Designing a minibinder for ribosomal protein uL18

The target is large ribosomal subunit protein uL18 from Spirochaetota.

Target sequence: MDKKKEKLFRRKSKIRSKISGSAEKPRLTVYKSQRYIYAQIINDQDGKTICSAYTGELVSADEKKNTKSFKNIDYAVKLGKLIADKALKNNIQNIVFDRNGKIYHGRIKSLAEAARQNGLKF

Starting binder: DDDDDDDDDAPASDEEDLRRVAGKHYKSLLRRARENGGAGPYTEARIRRQALNFLQMMLKDIEAQ

Predicted structure:
Amino acid sequence: MDKKKEKLFRRKSKIRSKISGSAEKPRLTVYKSQRYIYAQIINDQDGKTICSAYTGELVSADEKKNTKSFKNIDYAVKLGKLIADKALKNNIQNIVFDRNGKIYHGRIKSLAEAARQNGLKF
Amino acid sequence: DDDDDDDDDAPASDEEDLRRVAGKHYKSLLRRARENGGAGPYTEARIRRQALNFLQMMLKDIEAQ
Repeated sequence: MDKKKEKLFRRKSKIRSKISGSAEKPRLTVYKSQRYIYAQIINDQDGKTICSAYTGELVSADEKKNTKSFKNIDYAVKLGKLIADKALKNNIQNIVFDRNGKIYHGRIKSLAEAARQNGLKF
Repeated sequence: DDDDDDDDDAPASDEEDLRRVAGKHYKSLLRRARENGGAGPYTEARIRRQALNFLQMMLKDIEAQ
């Protein structure tokens, strides 16, 4: 039996089941892929994404052709600022941050801290 | 740590990269519904709609670039 997998599974389940977004305090969720970091602000009560951004918006089409990925800490910081700007344009200041069971450090932390600095409250 | 970036295959395109993320989102919604024992607001139809909305919003962002 793998105790490491059991601990990780429990952590993911607890966080995911506890976090829900509303129209007044929507959920900021972050996904990392092979190439990008994706962020969305979601109203779970209505099942709607209010706004979204990904690190590909921060670069030109030529840069996309020349670089394999856009998901380092610098891009995470820039993405945090971008999603916060979009949220403010939609009159959203208060959010619930959903780390999707990931540890709060590195790129996830940098994104969240940048969003806070750019005006989001959570 | 050991559950981060568990995709092993490079995506063929930005659209495929997004579809894999959208799949993770859809699985997350299904898990939320199951863990709440059907007590939450999520029906199967609503979960599908939210997953589709997630995908469509990001496709717009990709196409605008």

All structures and binding outcomes here are computed predictions, with no experimental measurement behind them.

Problem 1. Binder Asp17 hydrogen-bonds to target Ser33 and Tyr38, Arg31 sits near target Arg16, Arg46 bonds to target backbone, and Ile62 rests on target Tyr54. What does Asp17Tyr + Arg31Met + Arg46Lys + Ile62Trp do?

Solution. It brings a large predicted loss, so the start remains the incumbent, the best design so far. No reliable pose emerges to explain why.

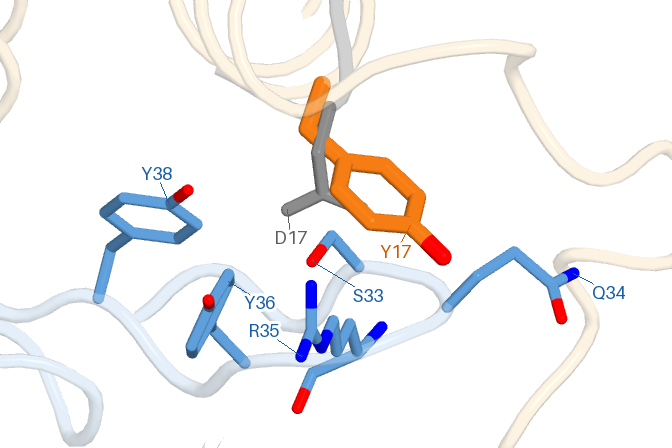
Asp17Tyr is shown with the old side chain gray, the new one orange, and target residues, including Ser33 and Tyr38, blue. Here and below, any dashes link polar atoms that lie close in one sampled model; the discussion ignores those that don't recur across predictions.

Problem 2. Binder Glu35 touches target Ser13, Asn53 bonds to target Thr49's backbone, and Asp3 has no steady partner. How does Asp3Ser + Arg31Ser + Glu35Gln + Asn53Leu fare?

Solution. It is predicted to bind worse, with an uncertain pose. Leucine's side chain cannot hydrogen-bond, which may contribute.

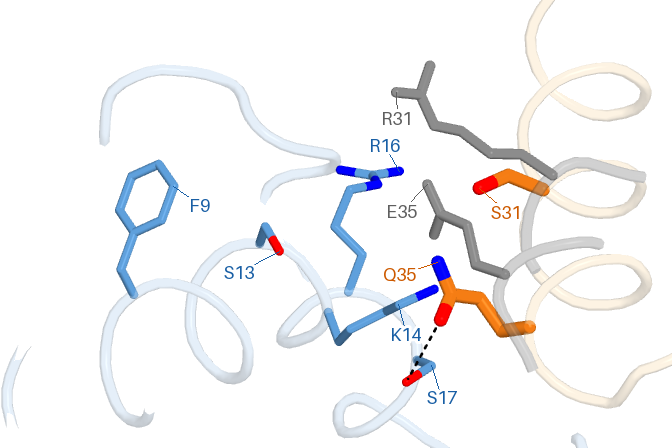
Glu35Gln and Arg31Ser appear with target Ser13 and Arg16.

Problem 3. Binder Arg46 bonds to the backbone of target Asp44 and Gln45. What follows from Asp3Tyr + Arg46Val?

Solution. Predicted binding is essentially unchanged, and the incumbent stays. Tyr3 finds no partner and Val46 only grazes target Gly47, suggesting that arginine's bonds are dispensable.

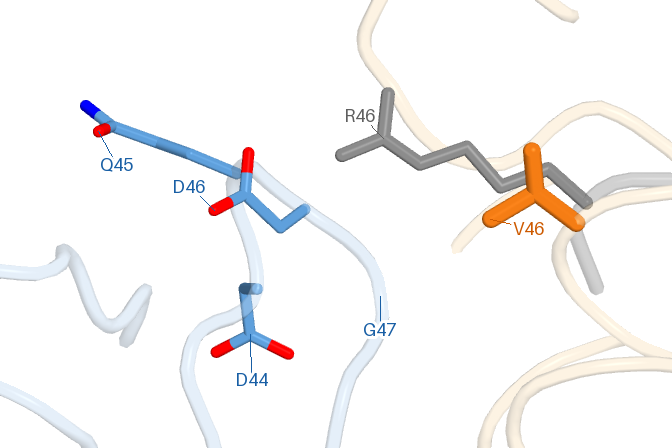
Arg46Val appears with target Asp44 through Gly47.

Problem 4. Binder Leu18 lies against target Tyr38, while Asp61 bonds to target Ser52 and pairs with target Lys86, close to target Glu57. What about Leu18Ala + Asp61Thr?

Solution. A large predicted gain makes this the incumbent. Ala18 just brushes target Tyr38, and Thr61 gives up the polar bonds but still touches target Tyr54 and Glu57. Relief of charge repulsion or of crowding could explain the gain, though neither replacement is tested alone.

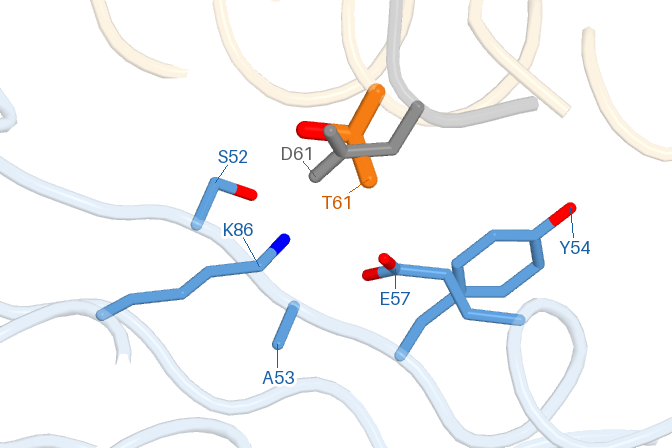
Asp61Thr appears with target Ser52, Tyr54, Glu57 and Lys86.

Problem 5. Binder Asp17, His25 and Asn53 hydrogen-bond to target Ser33, Tyr31 and Thr49 respectively, while binder Arg31 now lacks a steady contact. How does Asp17Ala + His25Arg + Arg31Ala + Asn53Arg compare?

Solution. It is far inferior by the score and cannot be placed reliably. Disturbing several hydrogen-bonding positions together may be responsible.

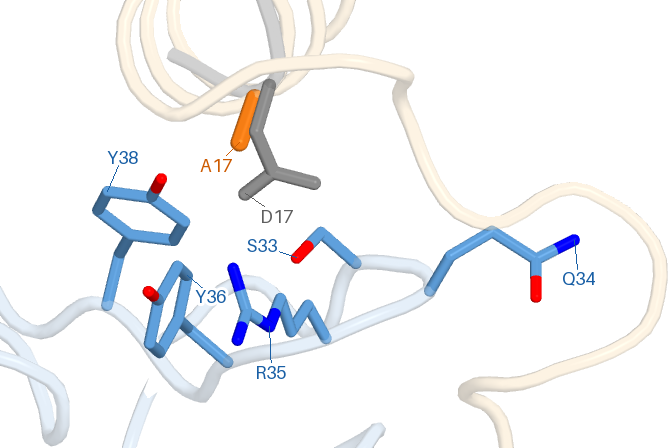
Asp17Ala is laid onto the earlier pose beside target Ser33 and Tyr38.

Problem 6. Binder Tyr42 bonds to target Ser20 and touches target Asp44, and Asn53 meets target Lys48 and Thr49. What does Tyr42Trp + Asn53Gln do?

Solution. The pair is predicted to impair binding. Gln53 preserves asparagine's contacts, while Trp42 keeps target Asp44 but loses the hydrogen bond, a possible cost.

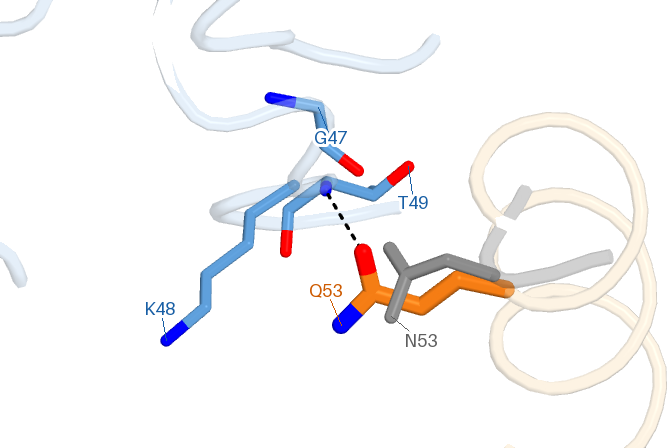
Asn53Gln appears with target Lys48 and Thr49.

Problem 7. Binder Met58 rests on target Tyr38 and Gln40, and Thr61 on target Tyr54 and Glu57. How does Met58Ile + Thr61Asp fare?

Solution. This round gives a predicted loss. Branched Ile58 loses target Gln40, and Asp61 regains its bond to target Ser52 but returns negative charge beside target Glu57. Repulsion would fit round 4, although isoleucine's shorter reach may also matter.

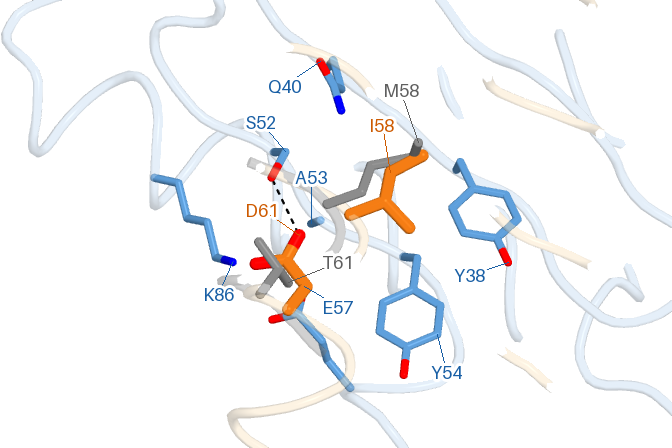
Thr61Asp and Met58Ile appear with target Tyr38, Gln40 and Glu57.

Problem 8. Binder His25 hydrogen-bonds to target Tyr31, and Gln50 to target Asp44. What comes of His25Phe + Gln50Ile?

Solution. The variant is predicted to bind worse. Phe25 lies against target Tyr31 and Ile42, and Ile50 against target Asp44 and Gly47. Both hydrogen bonds disappear, and setting a hydrocarbon against a carboxylate may be costly.

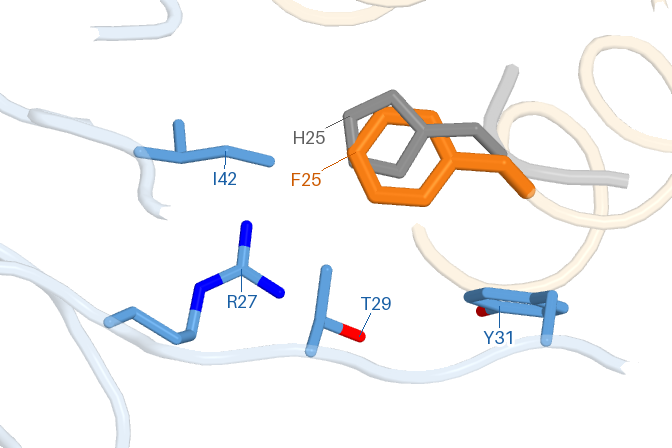
His25Phe appears with target Tyr31 and Ile42.

Problem 9. Binder Asp4 has no steady partner, while Val21 nestles against target Tyr31 and Tyr38. What about Asp4Trp + Val21Met?

Solution. It is inferior by the score. Trp4 reaches a patch including target Val30 and Ile108, but Met21 leaves target Tyr31, as does binder Lys24. The added contacts apparently fail to offset disturbed packing.

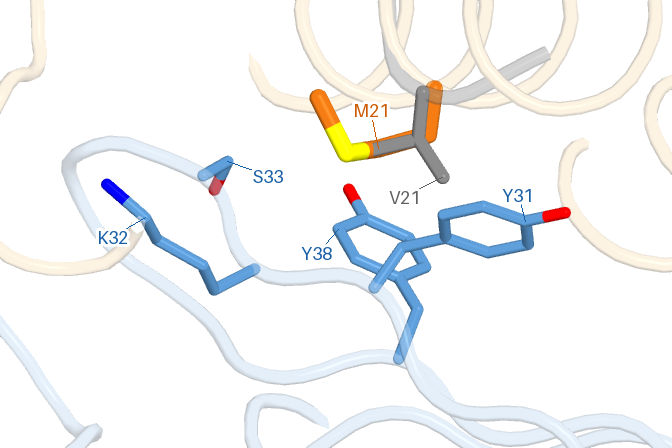
Val21Met appears with target Tyr31, Lys32, Ser33 and Tyr38.

Problem 10. Binder His25 bonds to target Tyr31, and Glu35 now skims target Lys14. How does His25Met + Glu35Asp compare?

Solution. A predicted loss follows. Met25 touches target Tyr31 and Gln40 without hydrogen bonding, and Asp35 meets target Arg16. Binder Arg32 loses target Ile19 and Arg27, which may contribute.

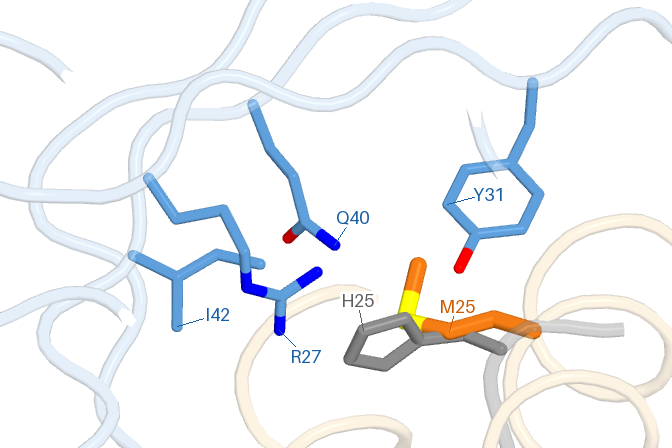
His25Met appears with target Tyr31 and Gln40.

Problem 11. Binder Lys24 contacts target Tyr31 and Lys32, Pro41 touches target Gln45, and Ile62 and Gln65 share target Tyr54. What does Lys24Trp + Pro41Asn + Ile62Phe + Gln65Lys do?

Solution. It is predicted to impair binding greatly. Phe62 retains its partner, Asn41 scarcely does, and Trp24 moves to target Ser33. Lys65 loses glutamine's hydrogen bonds and approaches target Lys64, so repulsion plausibly adds to the cost.

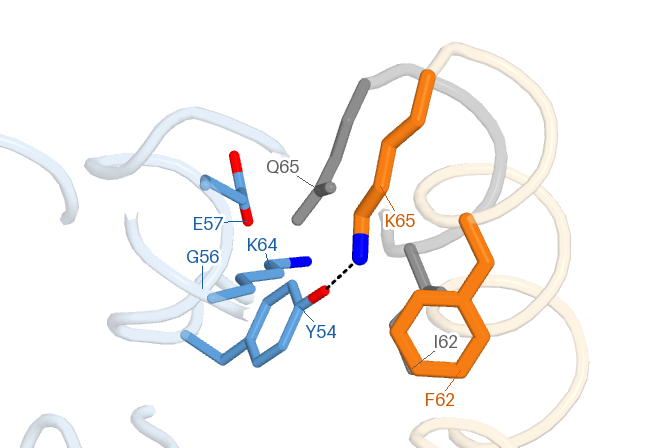
Gln65Lys and Ile62Phe appear with target Tyr54, Glu57 and Lys64.

Problem 12. Binder Asp17 bonds to target Ser33 and Tyr38, and His25 to target Tyr31; binder Asp1 and Arg31 are unengaged. What follows from Asp1Tyr + Asp17Leu + His25Leu + Arg31Trp?

Solution. Binding is predicted to worsen. The pose shifts, with Tyr1 grazing target Lys12 and Trp31 meeting target Phe9 and Ser13. Both leucines touch the target but cannot supply the old hydrogen bonds, a likely drawback.

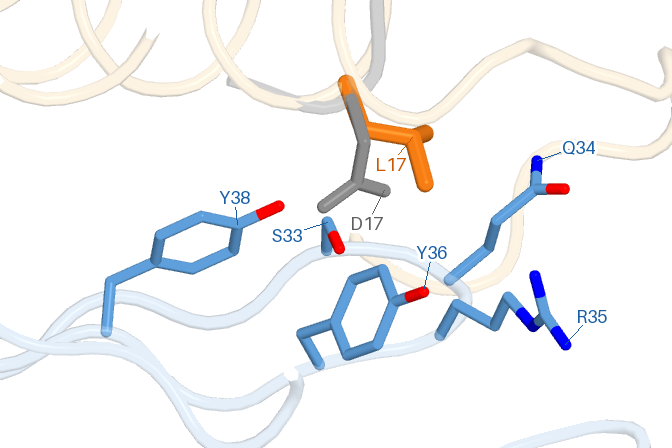
Asp17Leu appears with target Ser33, Gln34 and Tyr36.

Problem 13. Binder Arg32 pairs with target Asp98 and bonds to target Ile19's backbone, Asp7 brushes target Gln34, and Asp17 and Met58 contact target Tyr38. How does Asp7Thr + Asp17Tyr + Arg32Phe + Met58Val fare?

Solution. The predicted loss is large, with no dependable pose. Aromatic rings probably substitute poorly for the charged groups at binder positions 17 and 32.

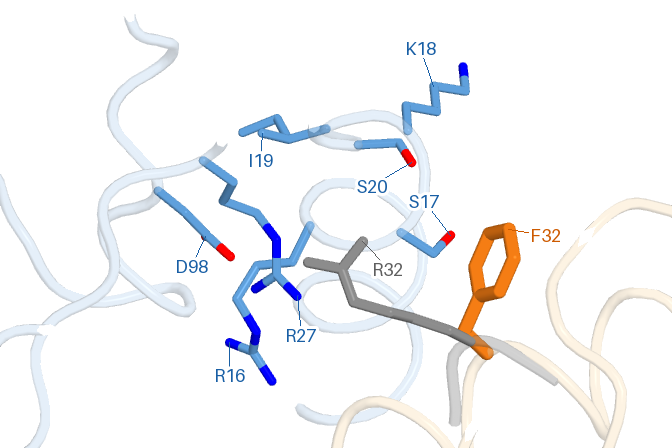
Arg32Phe is laid onto the earlier pose beside target Ile19, Arg27 and Asp98.

Problem 14. Binder Asn53 bonds to target Thr49's backbone, and Gln65 to target Tyr54 and the backbone of Glu57. What about Asn53His + Gln65Asn?

Solution. By the score, it is inferior. His53 keeps the backbone bond, whereas Asn65 merely touches target Glu57. The shorter amide may not reach its hydrogen-bond partners.

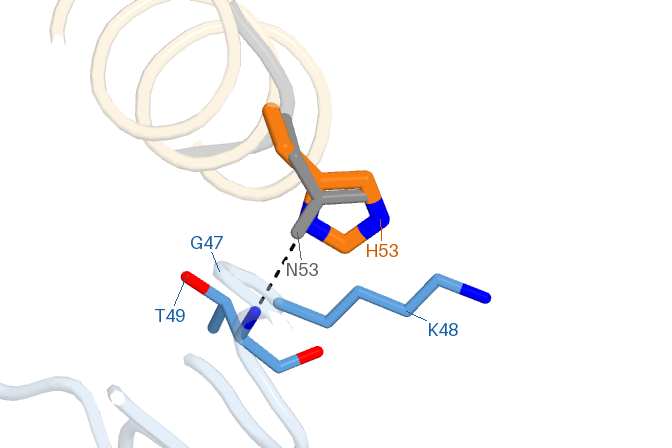
Asn53His appears with target Lys48 and Thr49.

Problem 15. Binder Phe54 covers target Tyr31, Gln40 and Ile42, while binder Glu35 skims target Lys14. What does Glu35Lys + Phe54Leu do?

Solution. It is predicted to bind far worse. Lys35 has no steady partner, Leu54 loses target Ile42, and the pose shifts. The smaller side chain may underfill its site, and lysine may suit the nearby basic target helix poorly.

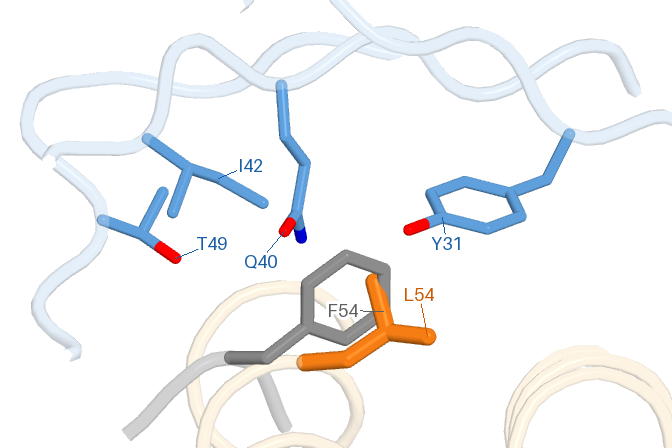
Phe54Leu appears with target Tyr31, Gln40 and Ile42.

Problem 16. Binder His25 bonds to target Tyr31, while binder Ala10, Asn36 and Gly38 lack steady contacts. How does Ala10Pro + His25Phe + Asn36Arg + Gly38Glu compare?

Solution. It is predicted to improve binding and becomes the incumbent. Phe25 spans target Tyr31, Gln40 and Ile42, Arg36 bonds to target Ser17's backbone, Pro10 grazes target Gln34, and Glu38 stays unengaged. Phe25 also features in round 8's loss, so its companions probably decide the difference.

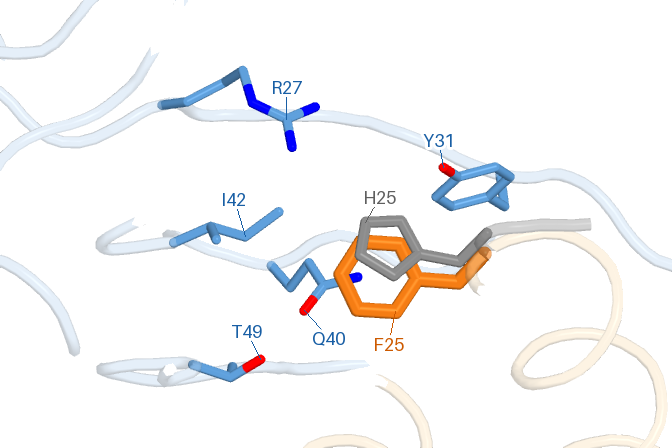
His25Phe appears with target Tyr31, Gln40 and Ile42.

The best design overall carries the replacements from rounds 4 and 16 and is predicted to bind far better than the start.

Final binder: DDDDDDDDDPPASDEEDARRVAGKFYKSLLRRARERGEAGPYTEARIRRQALNFLQMMLKTIEAQ

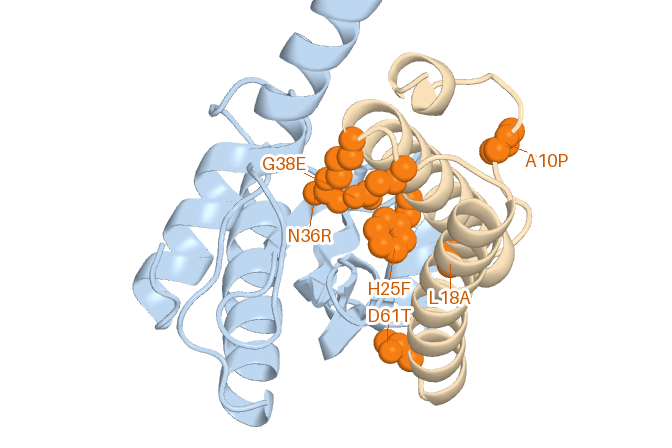
The final complex shows the target pale blue, the binder pale orange, and side chains changed from the start as orange spheres.

The predictions favor a nonpolar binder core over target Tyr31, Tyr38, Gln40, Ile42, Ser52 and Tyr54. In the final binder, this consists of compact Ala18 and Val21, aromatic Phe25 and Phe54, flexible Met57 and Met58, and Ile62. Around it, they favor polar partners: Asp17 for target Ser33 and Tyr38, Arg32 for target Asp98, Gln65 for target Tyr54, neutral Thr61 beside target Glu57, and binder Lys24, Arg36 and Asn53 for target backbone.

On the binder, they argue against negative charge at 61, positive charge at 65, a smaller residue at 54, and nonpolar replacements at 17, 32 or 50. Because every round combines replacements, each of these preferences remains an inference.